# Antibody Fv mutations against a bacterial DUF4326 domain-containing protein

Target, a bacterial DUF4326 domain-containing protein (residues unprefixed): MPKRVQLKRTKGWKKPPECVVVARPTVFGNPWSLKDATASGLFTPEGAAEICVNEFRAWLTRDQSLPICRESEILVRLKSRRDELLKHLPELKGRDLACWCPEGSPCHADVLLEMANRE

Starting Fv (heavy chain H: and light chain L:, each numbered sequentially): VH: QVQLVQSGAEVKKPGASVKLSCKASGFTFTSFPISWVRQAPGQGLEWMGEIIVHKGTTNYAQKFQGRVTITADTSTSTAYMELSSLRSEDTAVYYCARVYASLGPDGGLLLSRYLDSWGQGTLVTVSS VL: DIQMTQSPSSLSASVGDKVTITCHASQGISGRLAWYQQKPGKAPKPLIYAASILQSGVPSRFSGGGSGADYTLTISSLQPEDFATYYCQQSYSGSWTFGQGTKVEIK

The predicted pose of the binder on its target:
């Protein structure tokens, strides 16, 4: 069963060799940043993380009819980034995925695990 | 599953107060604000205010300022709304709802807030 | 407070019709708009957030658009379960407001 692996900066820690990093700046990184959600003061870090993961899930699971945003440059970047991510998604099948998110916290890697290993 | 379960219907006389409860489950109660919204019979939705649960701070619609008090008890995962000096026009269904948000990507702005999960509503009738 | 005015207040339509509801804000709200559907005796449910993004589980026949002060909700082919009252809501200010609602009825 492929699983999440938490990246660590502690001395001596090494990423397992078969594990794929899905954190920024890789193509698999979540475009939605925890910083903005927590800056509002409305949500805890855990709540902000859930919101960011929900945005990531919605972005990847929508069909070709993404909602039209007023910011056309943002839409072009998001569509291009989504297409590139989906092109590489099969590379994640059966692989453990590494990210910085604490164990038990909402993480976009969970979305990637689900999507890559379906079917 | 996110769920908000509200207290039962109330009948009150003008001048009284009412305190409604909203018990949350399926999410970390402290992590999201809770809003209260009311709807008079045959009328539209009216936002009353919110509580930022982890801070205990509140924001109230101007119309209800001075009459509404929204509180939360984190030990029971329950939000409360108290409305004082009731009048017949306060007859309505009162909803609690969880505040959720959307964000712009790549360090973008908080794009919008909305109410993603609603309680079943509580009818408050004010009659002489 | 930012006033939200929906048009029309009600409409009659047949299954299969295209339905468009508009929401006008008293000032620009920069896309900070949500749409809700409410059926009689039920709590509202969210349909669209950030003006144009569909909530999970909402059928693709629903779409949202607009910018500045003017926004639309469109149902491309009305289904029997879509007969309901629809509300817009702004979150641009700290004091949220809803539109007065649009009732969609069977013709």
């Amino acid at each position: 069963m492929p699983k999440r692996v938490q990246l660590k900066r502690t001395k001596g820690w090494k990423k397992p060799p078969e594990c794929v990093v899905v954190a920024r700046p890789t193509v698999f990184g979540n475009p939605w940043s925890l910083k903005d959600a927590t800056a509002s003061g409305l949500f805890t870090p855990e709540g902000a993380a859930e919101i960011c993961v929900n945005e990531f899930r919605a972005w990847l699971t929508r069909d070709q009819s993404l909602p039209i945003c007023r910011e056309s440059e943002i839409l072009v970047r998001l569509k291009s980034r989504r297409d590139e991510l989906l092109k590489h998604l099969p590379e994640l099948k059966g692989r453990d995925l590494a990210c910085w998110c604490p164990e038990g916290s909402p993480c976009h890697a969970d979305v990637l695990l689900e999507m890559a290993n379906r079917e | 599953q996110v769920q908000l379960v509200q207290s039962g219907a109330e009948v009150k006389k003008p001048g009284a107060s009412v305190k409604l409860s909203c018990k949350a489950s399926g999410f970390t109660f402290t992590s999201f604000p809770i809003s209260w919204v009311r709807q008079a019979p045959g009328q539209g939705l009216e936002w009353m205010g919110e509580i930022i649960v982890h801070k205990g701070t509140t924001n109230y619609a101007q119309k209800f300022q001075g009459r509404v008090t929204i509180t939360a008890d984190t030990s029971t995962s329950t939000a409360y709304m108290e409305l004082s000096s009731l009048r017949s026009e306060d007859t309505a269904v009162y909803y609690c709802a969880r505040v959720y948000a959307s964000l712009g990507p790549d360090g973008g702005l908080l794009l919008s807030r909305y109410l993603d999960s609603w309680g079943q509503g509580t009818l408050v009738t004010v009659s002489s | 407070d930012i006033q939200m005015t929906q048009s029309p207040s009600s409409l009659s339509a047949s299954v299969g019709d295209k339905v468009t509801i508009t929401c006008h804000a008293s000032q620009g709200i920069s896309g900070r708009l949500a749409w809700y559907q409410q059926k009689p005796g039920k709590a509202p449910k969210p349909l669209i957030y950030a003006a144009s993004i569909l909530q999970s589980g909402v059928p693709s026949r629903f779409s949202g658009g607009g910018s500045g002060a003017d926004y639309t909700l469109t149902i491309s082919s009305l289904q029997p379960e879509d007969f309901a009252t629809y509300y817009c809501q702004q979150s641009y200010s700290g004091s949220w407001t809803f539109g007065q609602g649009t009732k969609v009825e069977i013709k």

All structures and binding effects reported here are predictions, and none was measured.

## Mutant 1 (H:S31R)

H:S31R was expected to be a weaker binder than the starting design. In CDR-H1, the serine had rested against target T44, hydrogen-bonding through both backbone and side chain. Arginine instead lay along E46 and G47 and formed a salt bridge with E50. The new charge pair apparently could not replace the close fit of a small hydroxyl side chain at T44.

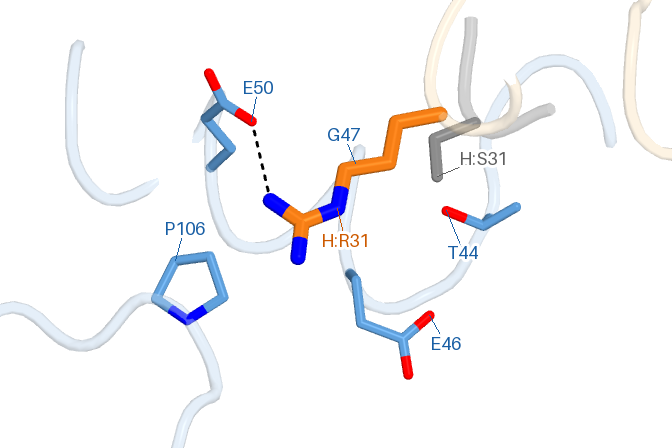
H:S31R is shown with the old side chain gray, the new one orange and target residues, including T44, E46, G47 and E50, blue. These views use one predicted model apiece and draw its polar contacts as dashes; the text counts only contacts that most of the models share.

## Mutant 2 (L:S52V)

With L:S52V, the modelled interaction stayed about the same. Serine and valine both sat against target P67, so a more hydrophobic side chain found no new partner at this CDR-L2 position. The starting design remained the running best.

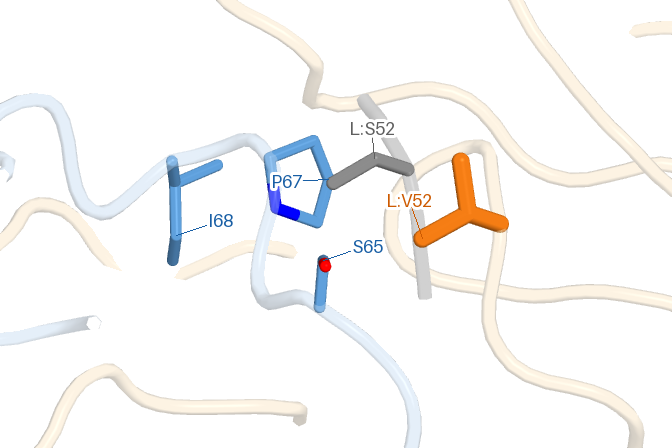
L:S52V is shown beside target S65, P67 and I68.

## Mutant 3 (H:F32Y/H:P105M)

H:F32Y/H:P105M was expected to bind about as well as the running best. In CDR-H1, tyrosine kept the phenylalanine's packing on target F43 and G47, but traded packing on E50 and I51 for a hydrogen bond to E50. In CDR-H3, methionine retained the proline's contacts with P31, I74 and L78 but left W32. Neighbouring H:D106 lost its backbone bond to P31 and its salt bridge to R81. Gains and losses may have cancelled.

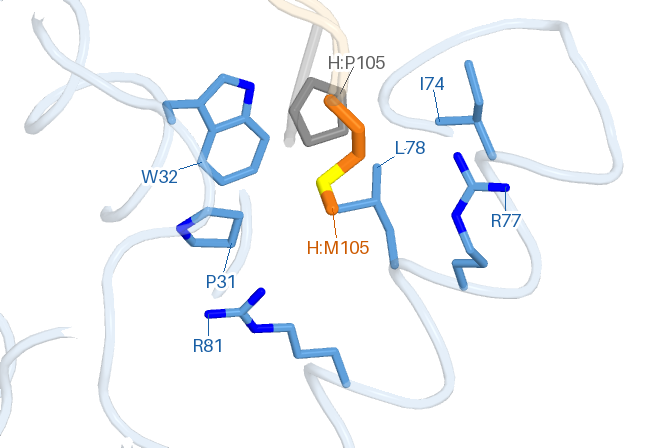
H:P105M is shown among target P31, W32, I74, L78 and R81.

## Mutant 4 (H:S31V/H:I52M/H:G107L/L:I53Y)

The modelled interaction became much weaker with H:S31V/H:I52M/H:G107L/L:I53Y, and no reliable binding arrangement emerged. Valine removed the hydroxyl that bonded to target T44. The other mutations put longer or bulkier side chains near L42 (H:I52M), D36 (H:G107L), and R62 and P67 (L:I53Y). Lost hydrogen bonding and crowding were both plausible causes.

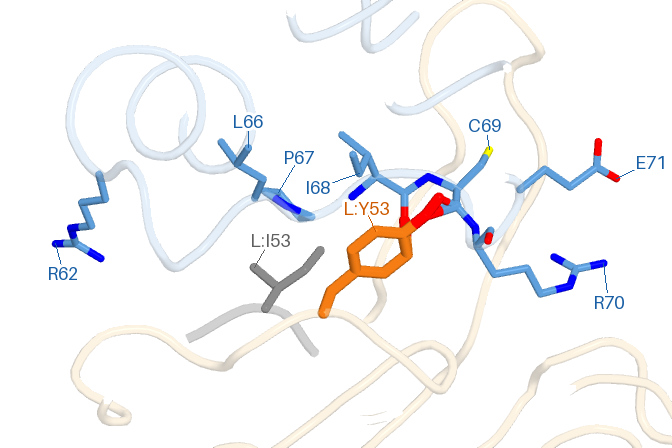
L:I53Y is shown near target R62, L66, P67 and I68.

## Mutant 5 (H:G107L/H:L110R)

H:G107L/H:L110R left the modelled interaction essentially unchanged. Like the glycine before it, H:L107 only grazed the target. H:L110 had hardly reached target S40 and L42, whereas arginine lay against I68 and hydrogen-bonded to its backbone. That gain may have been offset by H:D106 losing its bonds to P31 and R81.

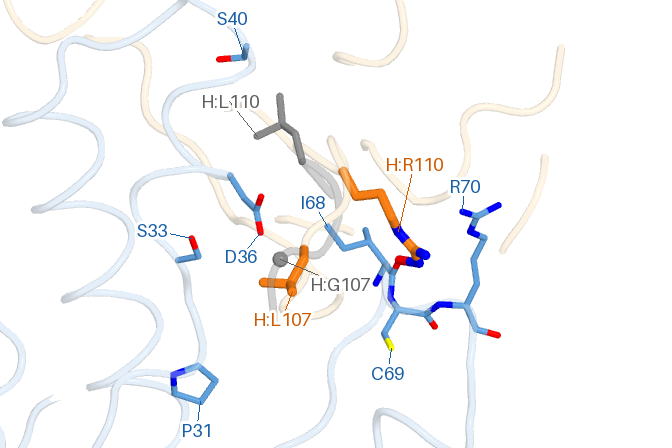
H:G107L/H:L110R is shown with target P31, D36, S40 and I68.

## Mutant 6 (H:F32Y/H:P105F)

For H:F32Y/H:P105F, expected binding was again level with the running best. The tyrosine hydrogen-bonded to target E50 as before. Phenylalanine kept the proline's contacts with I74 and L78 but not with P31 or W32, and H:D106 again let go of P31 and R81. Alongside H:F32Y, neither large hydrophobic replacement for H:P105 had brought a net benefit.

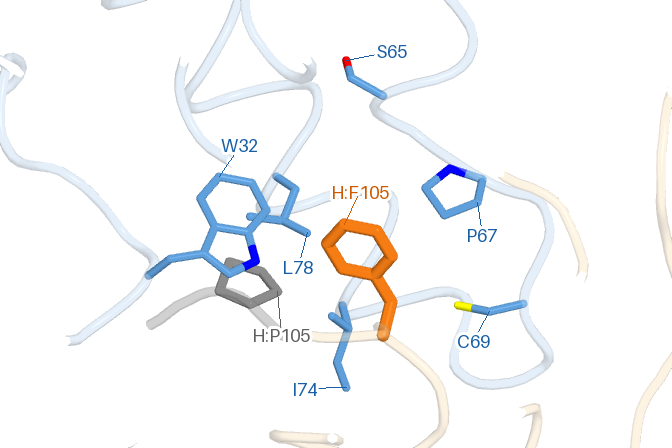
H:P105F is shown near target W32, I74 and L78, with the old binder laid onto the new pose.

## Mutant 7 (H:R98L/H:S102E)

H:R98L/H:S102E was expected to be a far weaker binder, and its placement on the target was uncertain. Leucine could not maintain the salt bridge from H:R98 to target E50, while glutamate brought a negative charge to where H:S102 had just brushed E55. Either mutation could have been a poor match for this acidic helix.

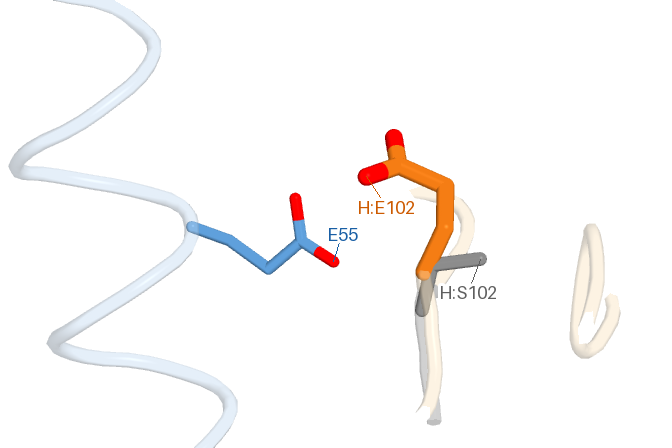
H:S102E is shown beside target E55.

## Mutant 8 (H:I52V/H:P105G)

The modelled interaction grew stronger with H:I52V/H:P105G, which became the running best. In CDR-H2, valine preserved the isoleucine's packing on target L42. Glycine gave up most of the proline's contact with P31, W32, I74 and L78. L:L54 gained a backbone hydrogen bond to R62, but that had also appeared in mutants 1 and 3.

The contacts did not readily explain the gain. Glycine may have let CDR-H3 settle more comfortably, though neither mutation was tested alone.

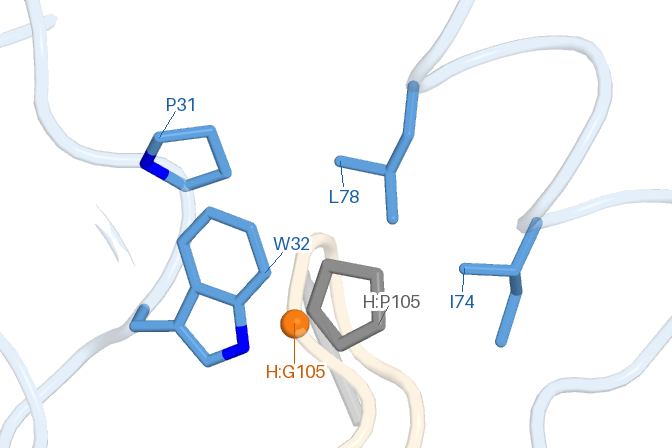
H:P105G is shown with target P31, W32, I74 and L78.

## Mutant 9 (H:P33R/L:S56T)

H:P33R/L:S56T made the modelled interaction much weaker, leaving no dependable pose. H:P33 had nestled against target L42 and F43, whereas L:S56 had scarcely met R62. A long, charged arginine on that hydrophobic pair was the likelier problem, although its effect was not isolated.

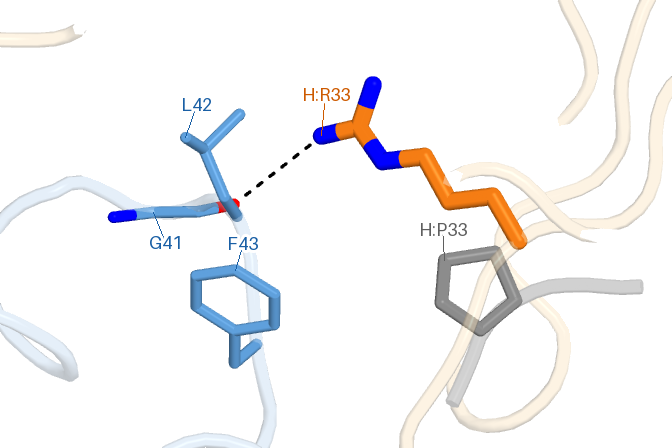
H:P33R is shown next to target G41, L42 and F43.

## Mutant 10 (H:S31L/H:R98K/H:S102R/L:A51V)

A far weaker binder was expected from H:S31L/H:R98K/H:S102R/L:A51V, which could not be placed with confidence. Both serines had been hydrogen-bonding in the running best, H:S31 to target T44 and H:S102 to E55. Lysine kept the positive charge facing E50 but changed its reach and geometry, and L:A51V added bulk near I68. Charges that complemented the acidic helix were not enough to sustain this combination.

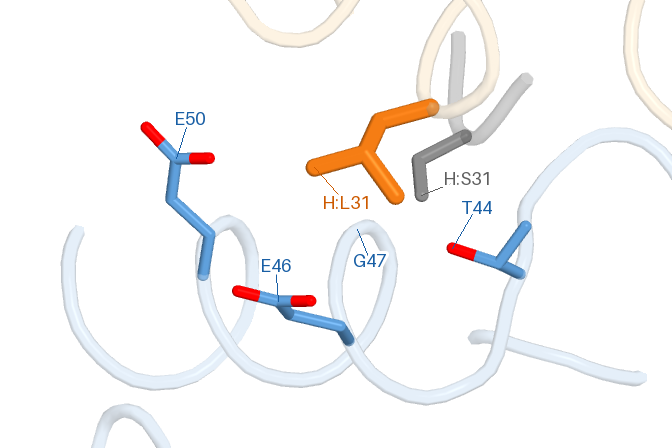
H:S31L is shown with target T44, E46, G47 and E50.

## Mutant 11 (H:S31V/H:R113Q/L:R32H/L:L54I)

With H:S31V/H:R113Q/L:R32H/L:L54I, the modelled interaction weakened sharply and no convincing complex formed. H:R113 had leaned on target L42, and L:L54 had bonded to R62 through its backbone, while L:R32 had no steady partner. Losing the serine hydroxyl at T44 was again a suspect, but the other mutations could have contributed.

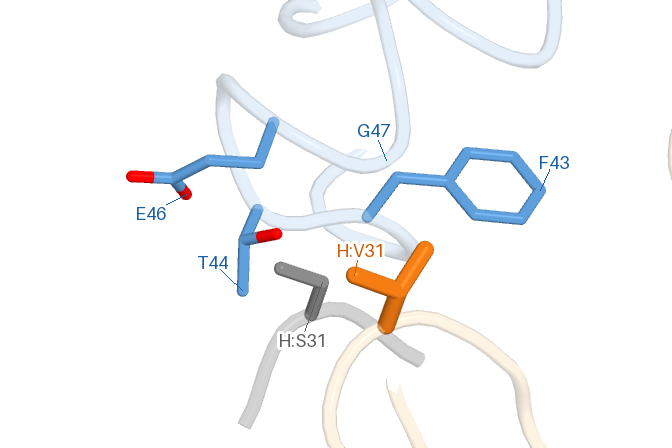
H:S31V is shown near target F43, T44, E46 and G47.

## Mutant 12 (H:L103S/H:G104Q/H:D106E/L:R32Y)

H:L103S/H:G104Q/H:D106E/L:R32Y was expected to be a weaker binder, and its pose shifted. H:L103 had packed against target W32, A37 and I51, with backbone hydrogen bonds to W32 and E55. Serine bonded only to W32 and lost the packing, a plausible cost at this hydrophobic site. H:D106E kept the backbone bond to P31 and switched its salt bridge from R77 to R81. H:Q104 made only glancing contact, and L:Y32 made none that lasted.

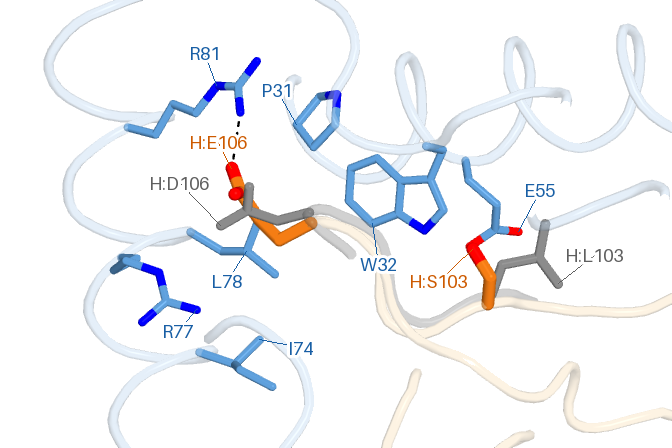
H:L103S/H:D106E is shown with target P31, W32, E55, R77 and R81.

## Mutant 13 (H:S31Q/H:P33W)

The modelled interaction was far weaker for H:S31Q/H:P33W, with no trustworthy pose. Both mutations enlarged compact CDR-H1 residues that had fitted against target L42, F43 and T44. Glutamine was still polar and tryptophan still hydrophobic, which suggested that size and shape mattered here as well.

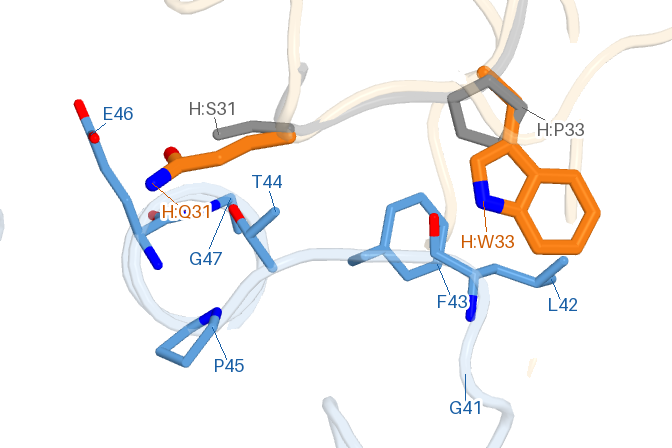
H:S31Q/H:P33W is shown near target L42, F43 and T44, with the mutant laid onto the earlier design's pose.

## Mutant 14 (H:L110Y)

H:L110Y was expected to be a stronger binder and was carried forward as the running best. The leucine had no steady target contact in the preceding design, whereas tyrosine packed against C69. Its longer aromatic side chain probably extended CDR-H3 onto this target loop without costing existing contacts.

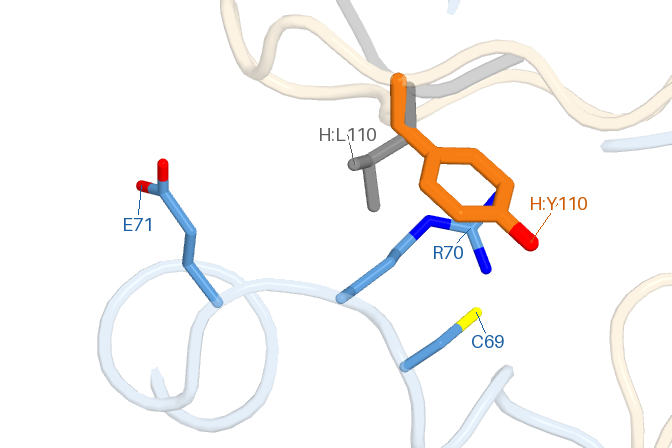
H:L110Y is shown beside target C69, R70 and E71.

## Mutant 15 (H:H54T/H:Y100H/H:S102E/L:A50Y)

H:H54T/H:Y100H/H:S102E/L:A50Y greatly weakened the modelled interaction and left the pose unresolved. H:H54 had covered target F43 and T44, and H:Y100 had lain along E50, I51 and N54, hydrogen-bonding to E50. L:A50 had no regular contact. As in mutant 7, H:S102E put an acid beside E55, making repulsion a possible but unseparated cause.

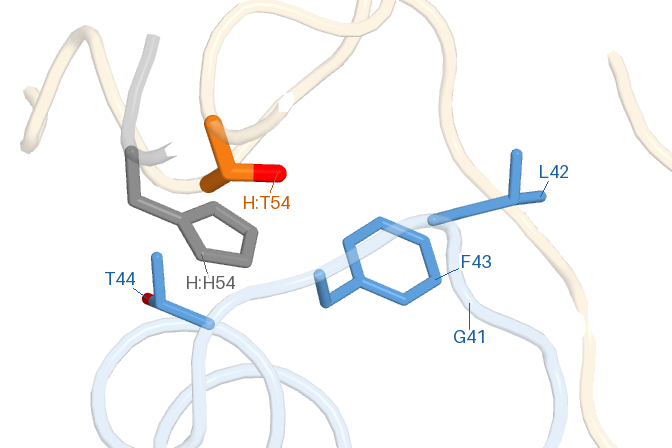
H:H54T is shown with target G41, L42, F43 and T44.

## Mutant 16 (H:Y100T/H:G108H/H:L109P/L:W96L)

With H:Y100T/H:G108H/H:L109P/L:W96L, the modelled interaction got stronger, and all of these mutations entered the running best. Threonine surrendered the tyrosine's hydrogen bond and packing, only skimming target F43 and I51. Histidine packed on I74, which the glycine had merely grazed, and hydrogen-bonded to R77. H:L109P and L:W96L made no steady target contact before or after.

Elsewhere, the H:G107 backbone bonded to D36 and H:Y110 reached P67, while H:D106 lost a backbone bond to R77 and H:D116 came close to the like-charged E50. The histidine contacts or a reshaped CDR-H3 could have explained the gain, but no mutation could be credited alone.

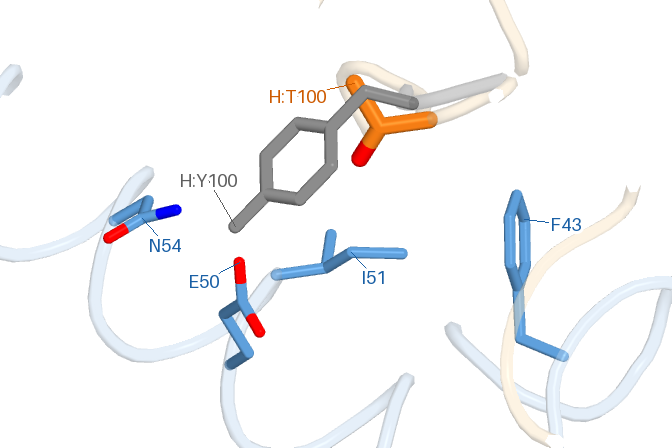
H:Y100T is shown with target F43, E50, I51 and N54.

## Mutant 17 (H:S102M/H:L103Q)

H:S102M/H:L103Q was expected to be a weaker binder than the running best. Methionine replaced the serine's hydrogen bond to target E55 with packing. Glutamine stayed near W32 and A37 and reached D36, but lost the leucine's contact with I51 and its backbone bond to E55. H:Y110 also left P67. The pair seemed to put nonpolar and polar groups in each other's places.

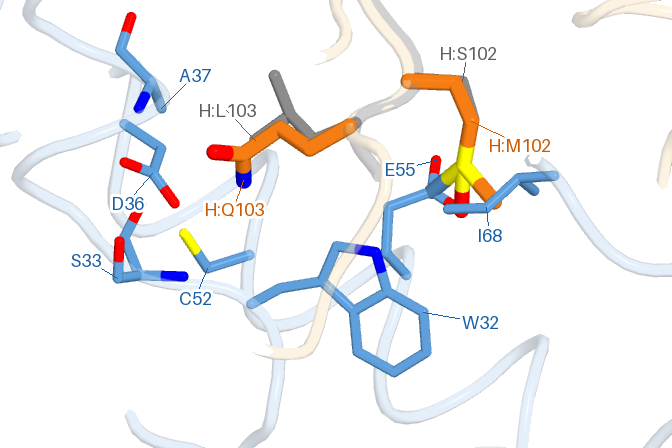
H:S102M/H:L103Q is shown with target W32, D36, A37 and E55.

## The overall best design

Mutant 16 was the overall best and was expected to be a far stronger binder than the start, with a confidently modelled interface. It carried H:I52V/H:Y100T/H:P105G/H:G108H/H:L109P/H:L110Y/L:W96L.

Final sequence: VH: QVQLVQSGAEVKKPGASVKLSCKASGFTFTSFPISWVRQAPGQGLEWMGEIVVHKGTTNYAQKFQGRVTITADTSTSTAYMELSSLRSEDTAVYYCARVTASLGGDGHPYLSRYLDSWGQGTLVTVSS VL: DIQMTQSPSSLSASVGDKVTITCHASQGISGRLAWYQQKPGKAPKPLIYAASILQSGVPSRFSGGGSGADYTLTISSLQPEDFATYYCQQSYSGSLTFGQGTKVEIK

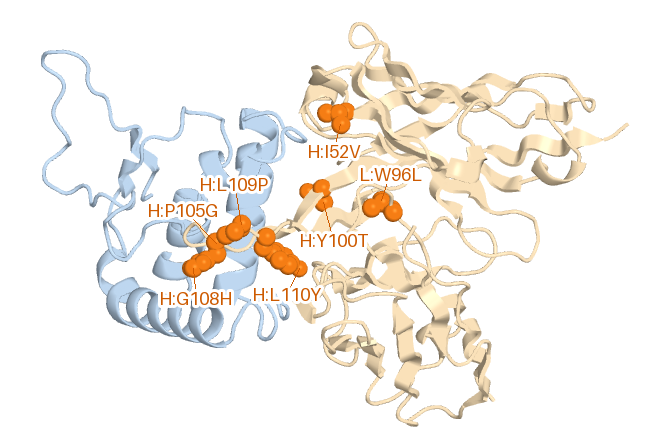
The whole final complex is shown with the target pale blue, the binder pale orange and side chains that differ from the start as orange spheres.

## What the predictions favored

At the target's L42–T44 loop, the predictions favored a close fit: the small hydroxyl of H:S31 at T44, with H:F32, compact H:P33, H:V52 and H:H54 covering L42 and F43. Every mutant that replaced H:S31 or H:P33 was predicted to bind more weakly, though only H:S31R was tested alone.

Along the acidic helix, they favored the positive H:R98 opposite E50, the small hydrogen-bonding H:S102 at E55, and the hydrophobic H:L103 against W32, A37 and I51. Combinations that removed this arginine, put an acid near E55 or made H:L103 polar all fared worse. The large ring of H:Y100 was dispensable in the final combination.

Further along CDR-H3, the favored arrangement was flexible H:G105, acidic H:D106 facing R77 and R81, and H:H108 against I74 and R77. Large hydrophobic replacements for H:P105 showed no advantage. Aromatic H:Y110 reached the P67–C69 loop, alongside nonpolar CDR-L2 contacts such as that of L:I53, and was the only mutation shown to improve predicted binding on its own.